The binder covered a patch of the DUF6415 family natural product biosynthesis protein from Streptomyces where an exposed loop runs into a helix. Two leucines and an alanine make the near end of that helix greasy, while a histidine, a glutamate and two arginines make the stretch beyond it polar.

Target sequence: MTATRPGVDAMEVHALITEALGATGVLPPHARLAELDEQLREEINRLIPIVRDKSDHTELRSRDWYALQQAADHAEDSLTYKLDEQPLAGALHVAELARRLCALQQAEGAKA

Starting design, a 78-residue minibinder: MERRVRRKASKIVARYLRLLRELDPRLRGEMRLSRLPDGRYEAVAYIRDEDGRVRYIISVLFDEDGDPSRLIIEPAPQ

Backbone model:
């Protein structure tokens, strides 16, 4: 059922992003931050090659090309950091991953 | 060793200051590196708002090998 509807994974990813963006205000337990971290990384890692492939088919040095490269570069950079056990540091980290994921989704789904 | 630690500390502090600026873009801070009595290094940055009031303190403790061993980011009291 869920695998056959295009919106099910998108709804789950949207909920994931929403929770992660709010983490600095809520300060979830570390165990929850670890779950968010894992799930965000999984989706980010799925989208990076898609965005890179799209950039290969985009006019070199165009605005769209730079935006695609930037989204992927920023996401890869954010993936190099570990989730810290310090609550605020951990919340800041997952919120950043969520922002990177949003940028990748926009880049992947942008009709430009 | 001090130069290597300073480079690592600067990267860490810059990252978290950038992330904190997503909450308040006017935050500013400068890092200071100190050597503790036991010989290990500690980097501390006081993160201030536009009025100069400290809002966060970032501390990075390094181990004997010069690798970061502990990160603390705490809201300033008040």
């Amino acid at each position: 059922m869920t695998a056959t509807r295009p919106g099910v994974d998108a709804m789950e990813v949207h909920a994931l992003i929403t929770e992660a963006l709010g983490a600095t205000g809520v300060l979830p337990p570390h165990a929850r931050l670890a779950e968010l971290d894992e799930q965000l990384r999984e989706e980010i890692n799925r989208l990076i090659p898609i965005v890179r492939d799209k950039s290969d088919h985009t006019e070199l040095r165009s605005r769209d090309w730079y935006a695609l490269q930037q989204a992927a570069d920023h996401a890869e950079d954010s993936l190099t950091y570990k989730l810290d056990e310090q609550p605020l540091a951990g919340a800041l980290h997952v919120a950043e991953l969520a922002r990177r994921l949003c940028a990748l989704q926009q880049a992947e789904g942008a009709k430009a | 060793m001090e130069r290597r630690v300073r480079r690592k500390a600067s990267k860490i502090v810059a990252r978290y200051l950038r992330l904190l600026r997503e909450l308040d873009p006017r935050l500013r801070g400068e890092m200071r590196l100190s050597r503790l009595p036991d010989g290990r290094y500690e980097a501390v940055a006081y993160i201030r708002d536009e009025d100069g009031r400290v809002r966060y303190i970032i501390s990075v403790l390094f181990d004997e090998d010069g690798d970061p061993s502990r990160l603390i980011i705490e809201p300033a009291p008040q």

The binder's first helix lay across the target from Tyr81 to Arg99, and its fourth strand ran beside the target's loop at Asp84 and Gln86. Nothing was tested at the bench, so every structure and every change in binding here is a model's prediction. A script made each design by swapping residues in the best one so far, the incumbent.

## Design 1: L71V

Leu71, on the binder's fourth strand, rested against the target's Asp84. With valine there, computed binding went down sharply. Val71 only grazed the target's Asp84 and Gln86, and although the binder's Tyr16 gained a hydrogen bond to Asp84, that apparently did not make up for the lost packing.

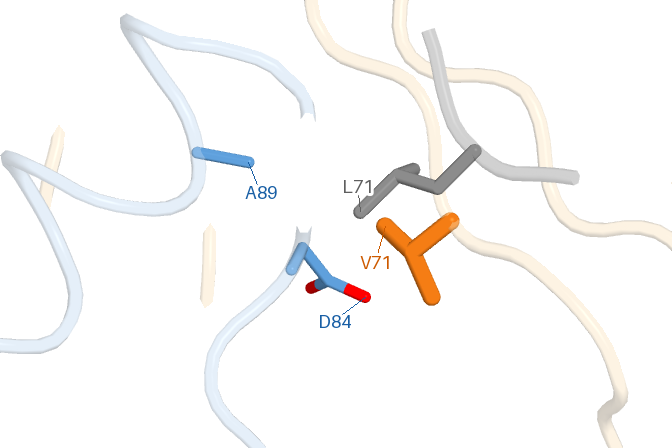
L71V beside target Asp84 and Ala89, with the old side chain in gray, the new one in orange and target residues in blue. These views use one predicted model apiece and draw its polar contacts as dashes; the text counts only contacts that most of the models share.

## Design 2: R15N/Y16M

In the binder's helix, Arg15 leaned on the target's Tyr81, hydrogen-bonded to His93 and formed a salt bridge with Glu96. Its neighbor Tyr16 touched target Ala89. Predicted binding was far weaker after both were swapped, and the binder had no reliable placement. Asparagine is probably too short to span arginine's partners, though methionine may share the blame.

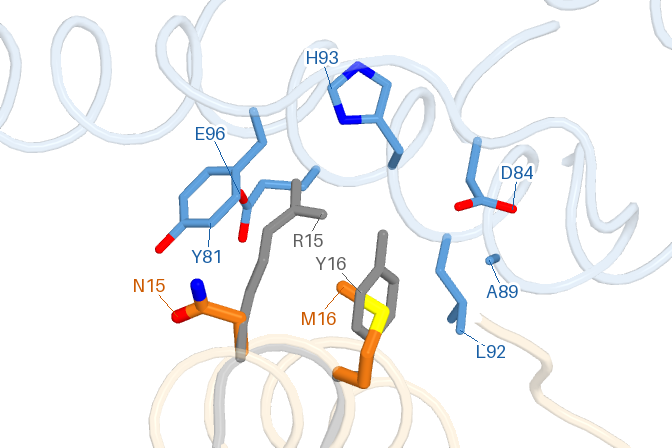
R15N/Y16M laid onto the incumbent's pose, near target Tyr81, Ala89, His93 and Glu96.

## Design 3: R15K/I73W

Lysine kept the charge that Arg15 offered the target's Glu96. Tryptophan replaced Ile73, which sat against target Leu88 and Ala89 and made a backbone hydrogen bond to Gln86. The pair was predicted to destabilize the complex severely. No dependable pose emerged, perhaps because tryptophan's double ring was too bulky for the spot.

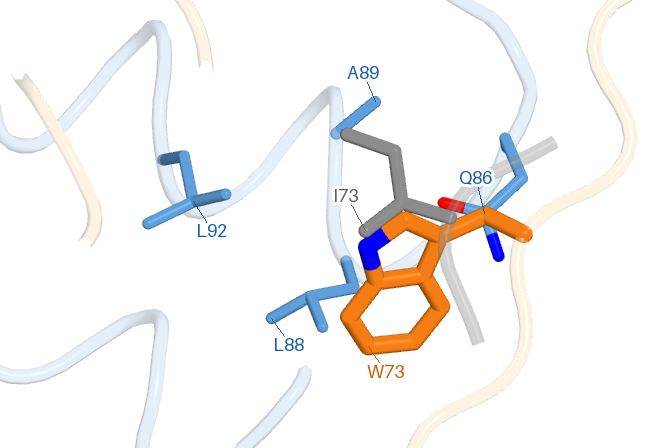
I73W overlaid on the incumbent's pose, among target Gln86, Leu88, Ala89 and Leu92.

## Design 4: L23I/I73F

The binder's Leu23 touched target Thr24 and Leu92, while Ile73 covered target Leu88 and Ala89. Swapping in isoleucine and phenylalanine sent computed binding down. Phe73 kept the backbone bond and added packing against the target's Gln86 and Leu92, but Ile23 let go of Leu92. Either that loss or an awkward fit of the ring could have outweighed the new contacts.

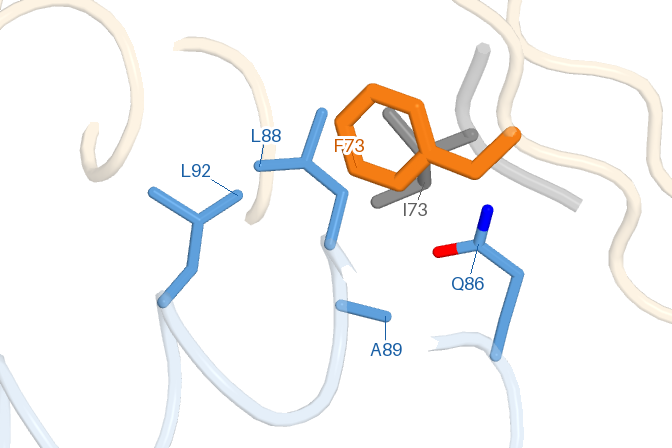
I73F against target Gln86, Leu88, Ala89 and Leu92.

## Design 5: E22Y

Glu22 of the binder lay against the target's Arg99 and formed a salt bridge with it. Tyrosine left predicted binding about the same, and the starting design remained the incumbent. Tyr22 still rested on that arginine, so an aromatic ring seemed a fair trade for the charge pair.

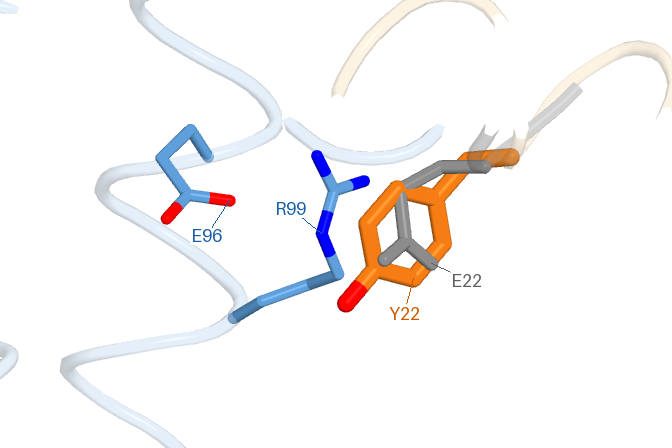
E22Y near target Glu96 and Arg99.

## Design 6: R15Y/L71V

Tyrosine took over from Arg15, the partner of target Tyr81, His93 and Glu96, and valine again replaced Leu71 beside target Asp84. Computed binding went up, making this the new incumbent.

Tyr15 gave up the salt bridge but packed against the target's Tyr81 and Glu96 and kept a hydrogen bond to His93. Along the strand, Val71 made a backbone hydrogen bond to target Asp84, and Arg70 gained a salt bridge with target Glu85. The binder's Arg18 also no longer sat near the like charge of target Arg100. Since L71V alone had done badly, the gain pointed to tyrosine, whose rigid ring and polar tip probably suited this partly polar surface.

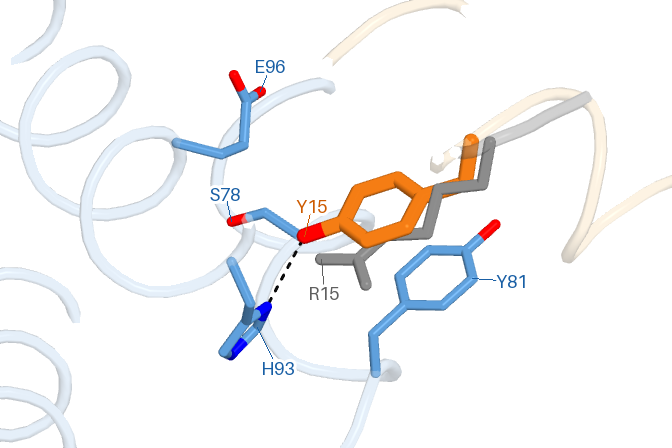
R15Y among target Ser78, Tyr81, His93 and Glu96.

## Design 7: L23F/I73L

In the new incumbent, Leu23 only brushed the target's Thr24 and Leu92, and Ile73 still met target Leu88 and Ala89. These swaps were predicted to diminish binding greatly. Phe23 pressed closer to its two partners and Leu73 retained isoleucine's contacts, though the binder's Glu22 came away from target Arg99. The contacts did not explain so large a drop.

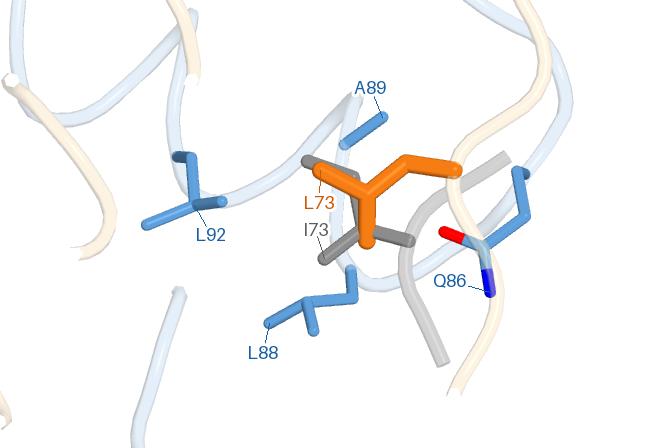
I73L beside target Gln86, Leu88, Ala89 and Leu92.

## Design 8: R18D/I73A

Aspartate replaced Arg18, by now in a salt bridge with the target's Glu96, and alanine replaced Ile73 over target Leu88 and Ala89. Predicted binding was much weaker, with no trustworthy pose. Aspartate could have repelled the glutamate, and alanine could have left the greasy patch poorly covered.

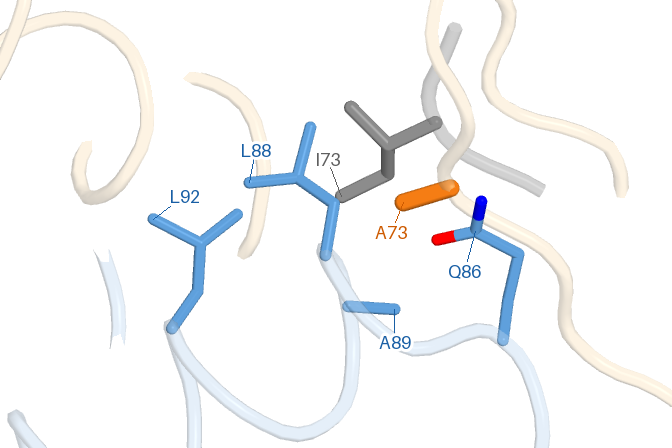
I73A with target Gln86, Leu88, Ala89 and Leu92.

## Design 9: Y16A/E22K

This design removed the ring of Tyr16 from the target's Ala89 and reversed the charge of Glu22 beside target Arg99. Computed binding fell steeply, and the model could not place the binder with confidence. Lost packing and repulsion between lysine and arginine were both plausible causes.

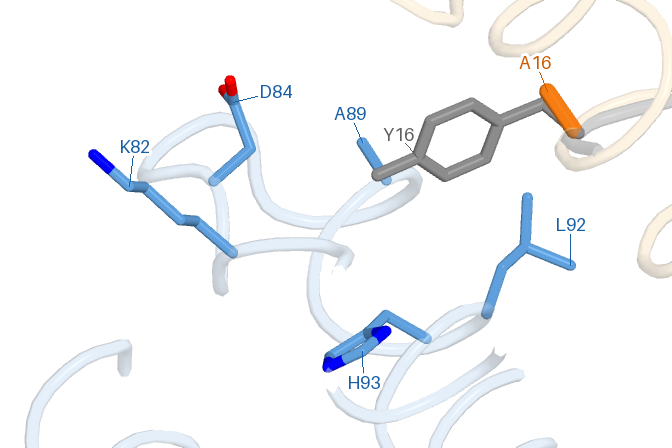
Y16A laid onto the incumbent's pose, near target Asp84, Ala89, Leu92 and His93.

## Design 10: I73M/P75V

Ile73 held the target's Gln86 by a backbone bond and touched Leu88 and Ala89, whereas the binder's Pro75 had no steady partner. Replacing both was predicted to destabilize the complex badly. Met73 reached target Leu92 but lost the backbone bond, and Val75 only skimmed target Gln86 and Leu88. Despite some gains along the binder's helix, Lys11, Tyr15 and Tyr16 each lost packing, suggesting that the whole binder had shifted.

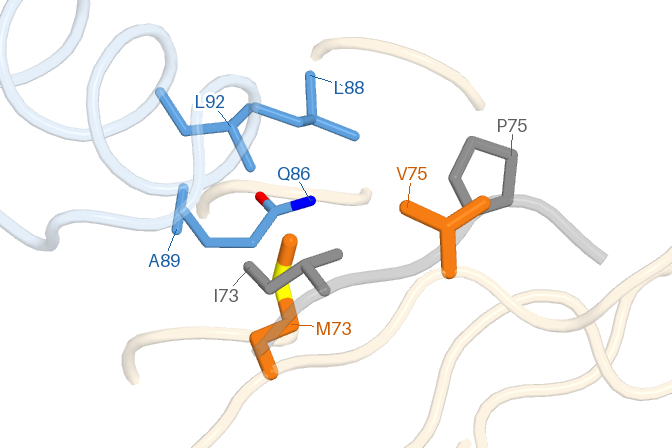
I73M/P75V alongside target Gln86, Leu88, Ala89 and Leu92.

## Design 11: E22Y/I73V

Glu22, against the target's Arg99, became tyrosine, and Ile73, against target Leu88 and Ala89, was trimmed to valine. Together the swaps were predicted to boost binding, and both were carried forward.

Tyr22 stayed on the arginine. Val73 kept the backbone bond to target Gln86 and touched Leu92 as well as Leu88 and Ala89. Like isoleucine, valine branches next to the backbone and favors strands, and its smaller size may have let the strand settle closer. E22Y had been neutral earlier, hinting that valine mattered more, though it was never tried alone.

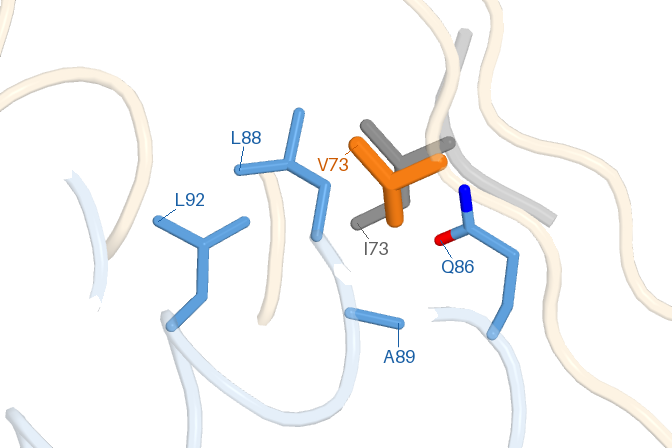
I73V against target Gln86, Leu88, Ala89 and Leu92.

## Design 12: Y15F/V73H

Phenylalanine removed the hydroxyl of Tyr15, hydrogen-bond partner of the target's His93, while histidine replaced Val73 amid target Leu88, Ala89 and Leu92. Computed binding dropped a long way, leaving no convincing pose. The missing hydrogen bond, a polar ring on a greasy patch, or both may have been responsible.

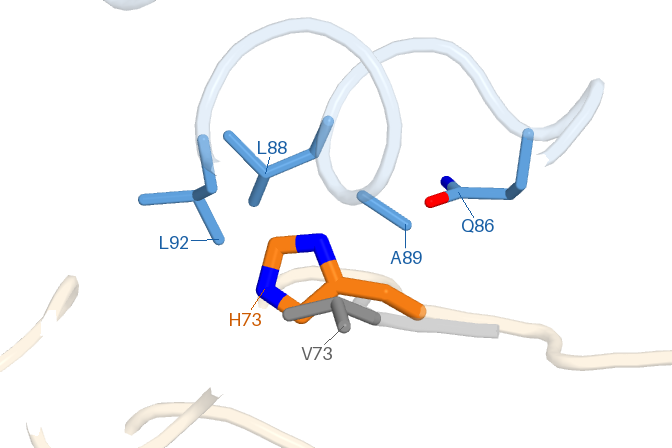
V73H overlaid on the incumbent's pose, among target Gln86, Leu88, Ala89 and Leu92.

## Design 13: Y15H/Y16V

Two adjacent binder tyrosines changed: Tyr15, which met the target's Tyr81, His93 and Glu96, and Tyr16, which now covered target Ala89 and Leu92. The result was far weaker predicted binding. The binder's position became uncertain, possibly because the smaller side chains left its helix too little to rest on.

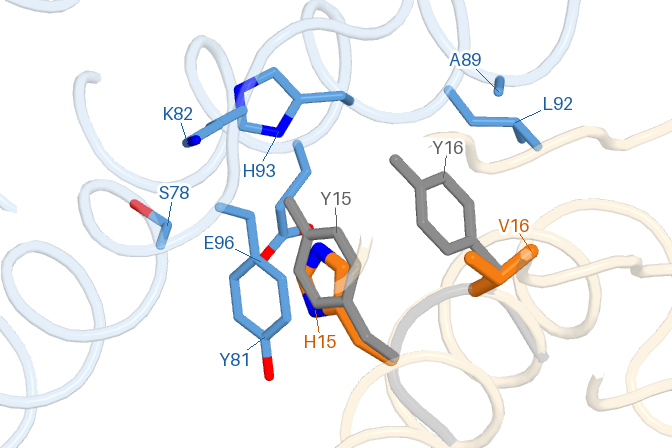
Y15H/Y16V laid onto the incumbent's pose, near target Tyr81, Ala89, Leu92, His93 and Glu96.

## Design 14: P68K

Pro68, in the binder's fourth strand, made no lasting contact with the target. With lysine in its place, predicted binding was stronger, and the design became the incumbent. Lys68 had no steady partner either, but its neighbor Ser69 gained a backbone hydrogen bond to the target's Lys82. Proline restricts the backbone, so removing it probably freed the strand to pair further along the target's loop.

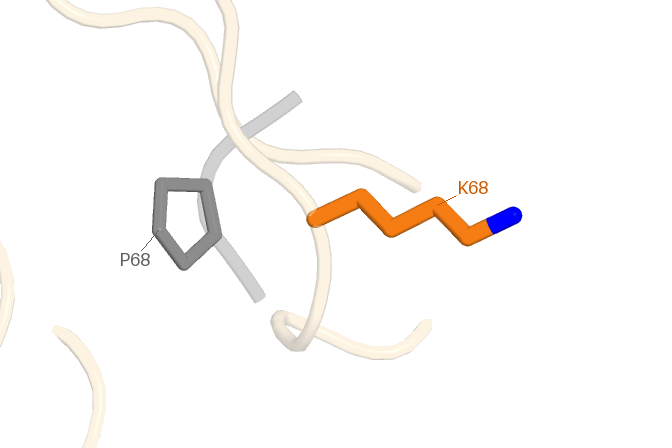
P68K, with no target residue close enough to be drawn.

## Design 15: Y15F/Y56I

Tyr15, hydrogen-bonded to the target's His93, became phenylalanine. Tyr56, which reached from the binder's third strand to target Leu88, became isoleucine. This combination was predicted to diminish binding drastically, and no pose could be trusted. Suspicion again fell on the missing hydroxyl at position 15, although uncovering the target's leucine could also have contributed.

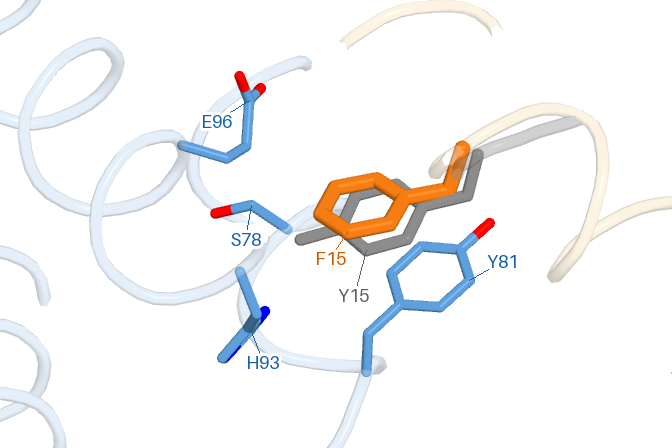
Y15F overlaid on the incumbent's pose, near target Ser78, Tyr81, His93 and Glu96.

## Design 16: Y22R

The binder's Tyr22 rested on target Arg99. When it became arginine, computed binding went down. Arg22 kept that contact and found a salt bridge with the target's Glu96, but brought its positive charge close to target Arg99 and Arg100. Repulsion likely cost more than the bridge returned.

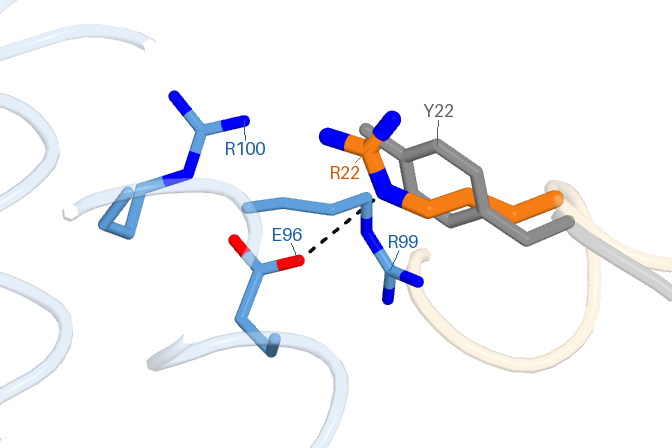
Y22R near target Glu96, Arg99 and Arg100.

## Design 17: L20F

Leu20, in the binder's helix, sat against target Leu92. Phenylalanine was predicted to destabilize the complex greatly. The ring touched both Leu88 and Leu92 of the target, but the binder's Ser69 and Val71 lost their backbone bonds to target Lys82 and Asp84. The added bulk seemed to pry the strand away from the loop.

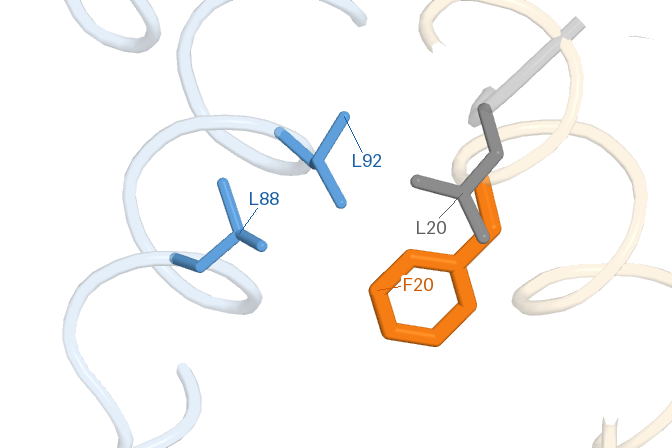
L20F beside target Leu88 and Leu92.

## Design 18: Y15H/L23V

Tyr15 engaged the target's Tyr81, His93 and Glu96, while Leu23 lightly touched target Thr24 and Leu92. Predicted binding was much weaker with histidine and valine. His15 kept only target Tyr81, Val23 had no steady contact, and Ser69 lost its backbone bond. New polar links from the binder's Tyr16 and Lys68 to target Asp84 apparently could not offset the shorter reach of both side chains.

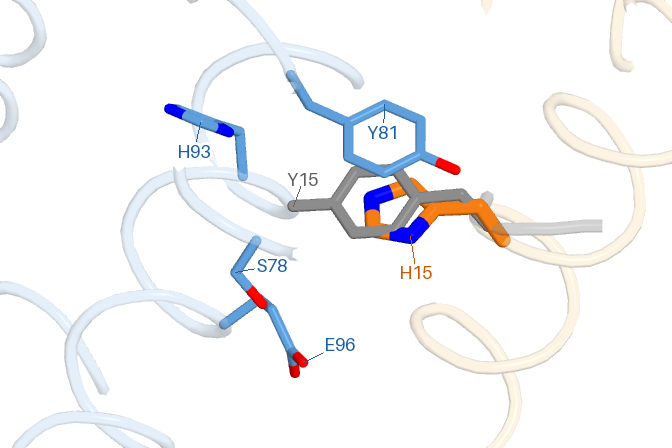
Y15H among target Ser78, Tyr81, His93 and Glu96.

## Design 19: Y15R/V73E

Arginine returned in place of Tyr15 beside the target's Tyr81, His93 and Glu96, and glutamate replaced Val73 on target Leu88, Ala89 and Leu92. Computed binding plunged. Arg15 recovered its salt bridge with target Glu96 but missed His93. Glu73 merely brushed target Gln86, and the strand's backbone bonds to the loop were gone. The cost of burying a charge against leucines was a likely cause.

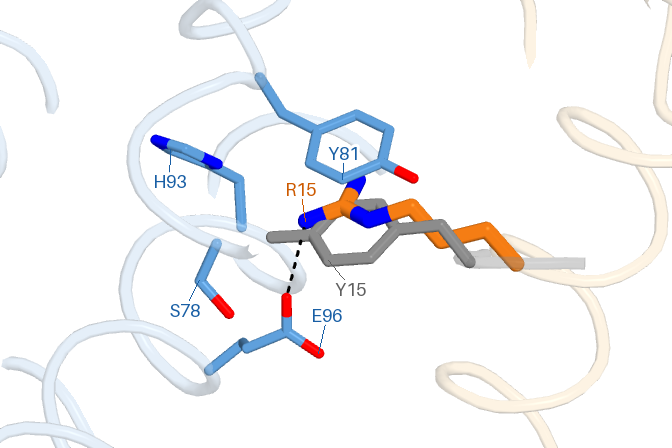
Y15R near target Ser78, Tyr81, His93 and Glu96.

## What this target wants

The best design was design 14, carrying R15Y/E22Y/P68K/L71V/I73V. Its predicted binding was far stronger than the starting design's, and its interface was modelled with confidence.

Final sequence: MERRVRRKASKIVAYYLRLLRYLDPRLRGEMRLSRLPDGRYEAVAYIRDEDGRVRYIISVLFDEDGDKSRVIVEPAPQ

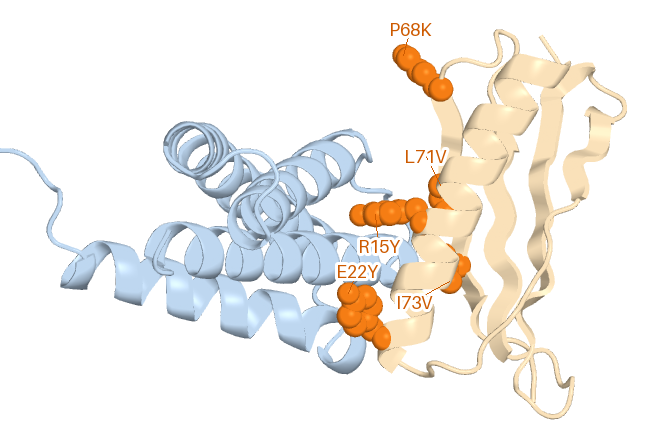
The final complex, with the target in pale blue, the binder in pale orange and the side chains that differ from the start as orange spheres.

On the binder's helix, the predictions favored tyrosine at position 15, with a ring for the target's Tyr81 and Glu96 and a hydroxyl for His93. Tyr16, Leu19 and Leu20 supplied hydrophobic cover around target Leu92, and Arg18 paired with target Glu96. Position 22 accepted tyrosine or glutamate against target Arg99.

On the fourth strand, they favored backbone hydrogen bonds from positions 69, 71 and 73 to the target's Lys82, Asp84 and Gln86, with lysine preferred to proline at 68. Position 73 did best as valine or isoleucine on the target's greasy patch, with the binder's Tyr56 helping to cover Leu88.

The predictions argued against extra bulk at position 20 and positive charge at 22. Every other residue tried at 73, and every replacement of Tyr15 or Tyr16, also fared poorly, although always alongside a second swap. Added side-chain contacts did not improve predicted binding when the strand lost backbone bonds to the target's loop.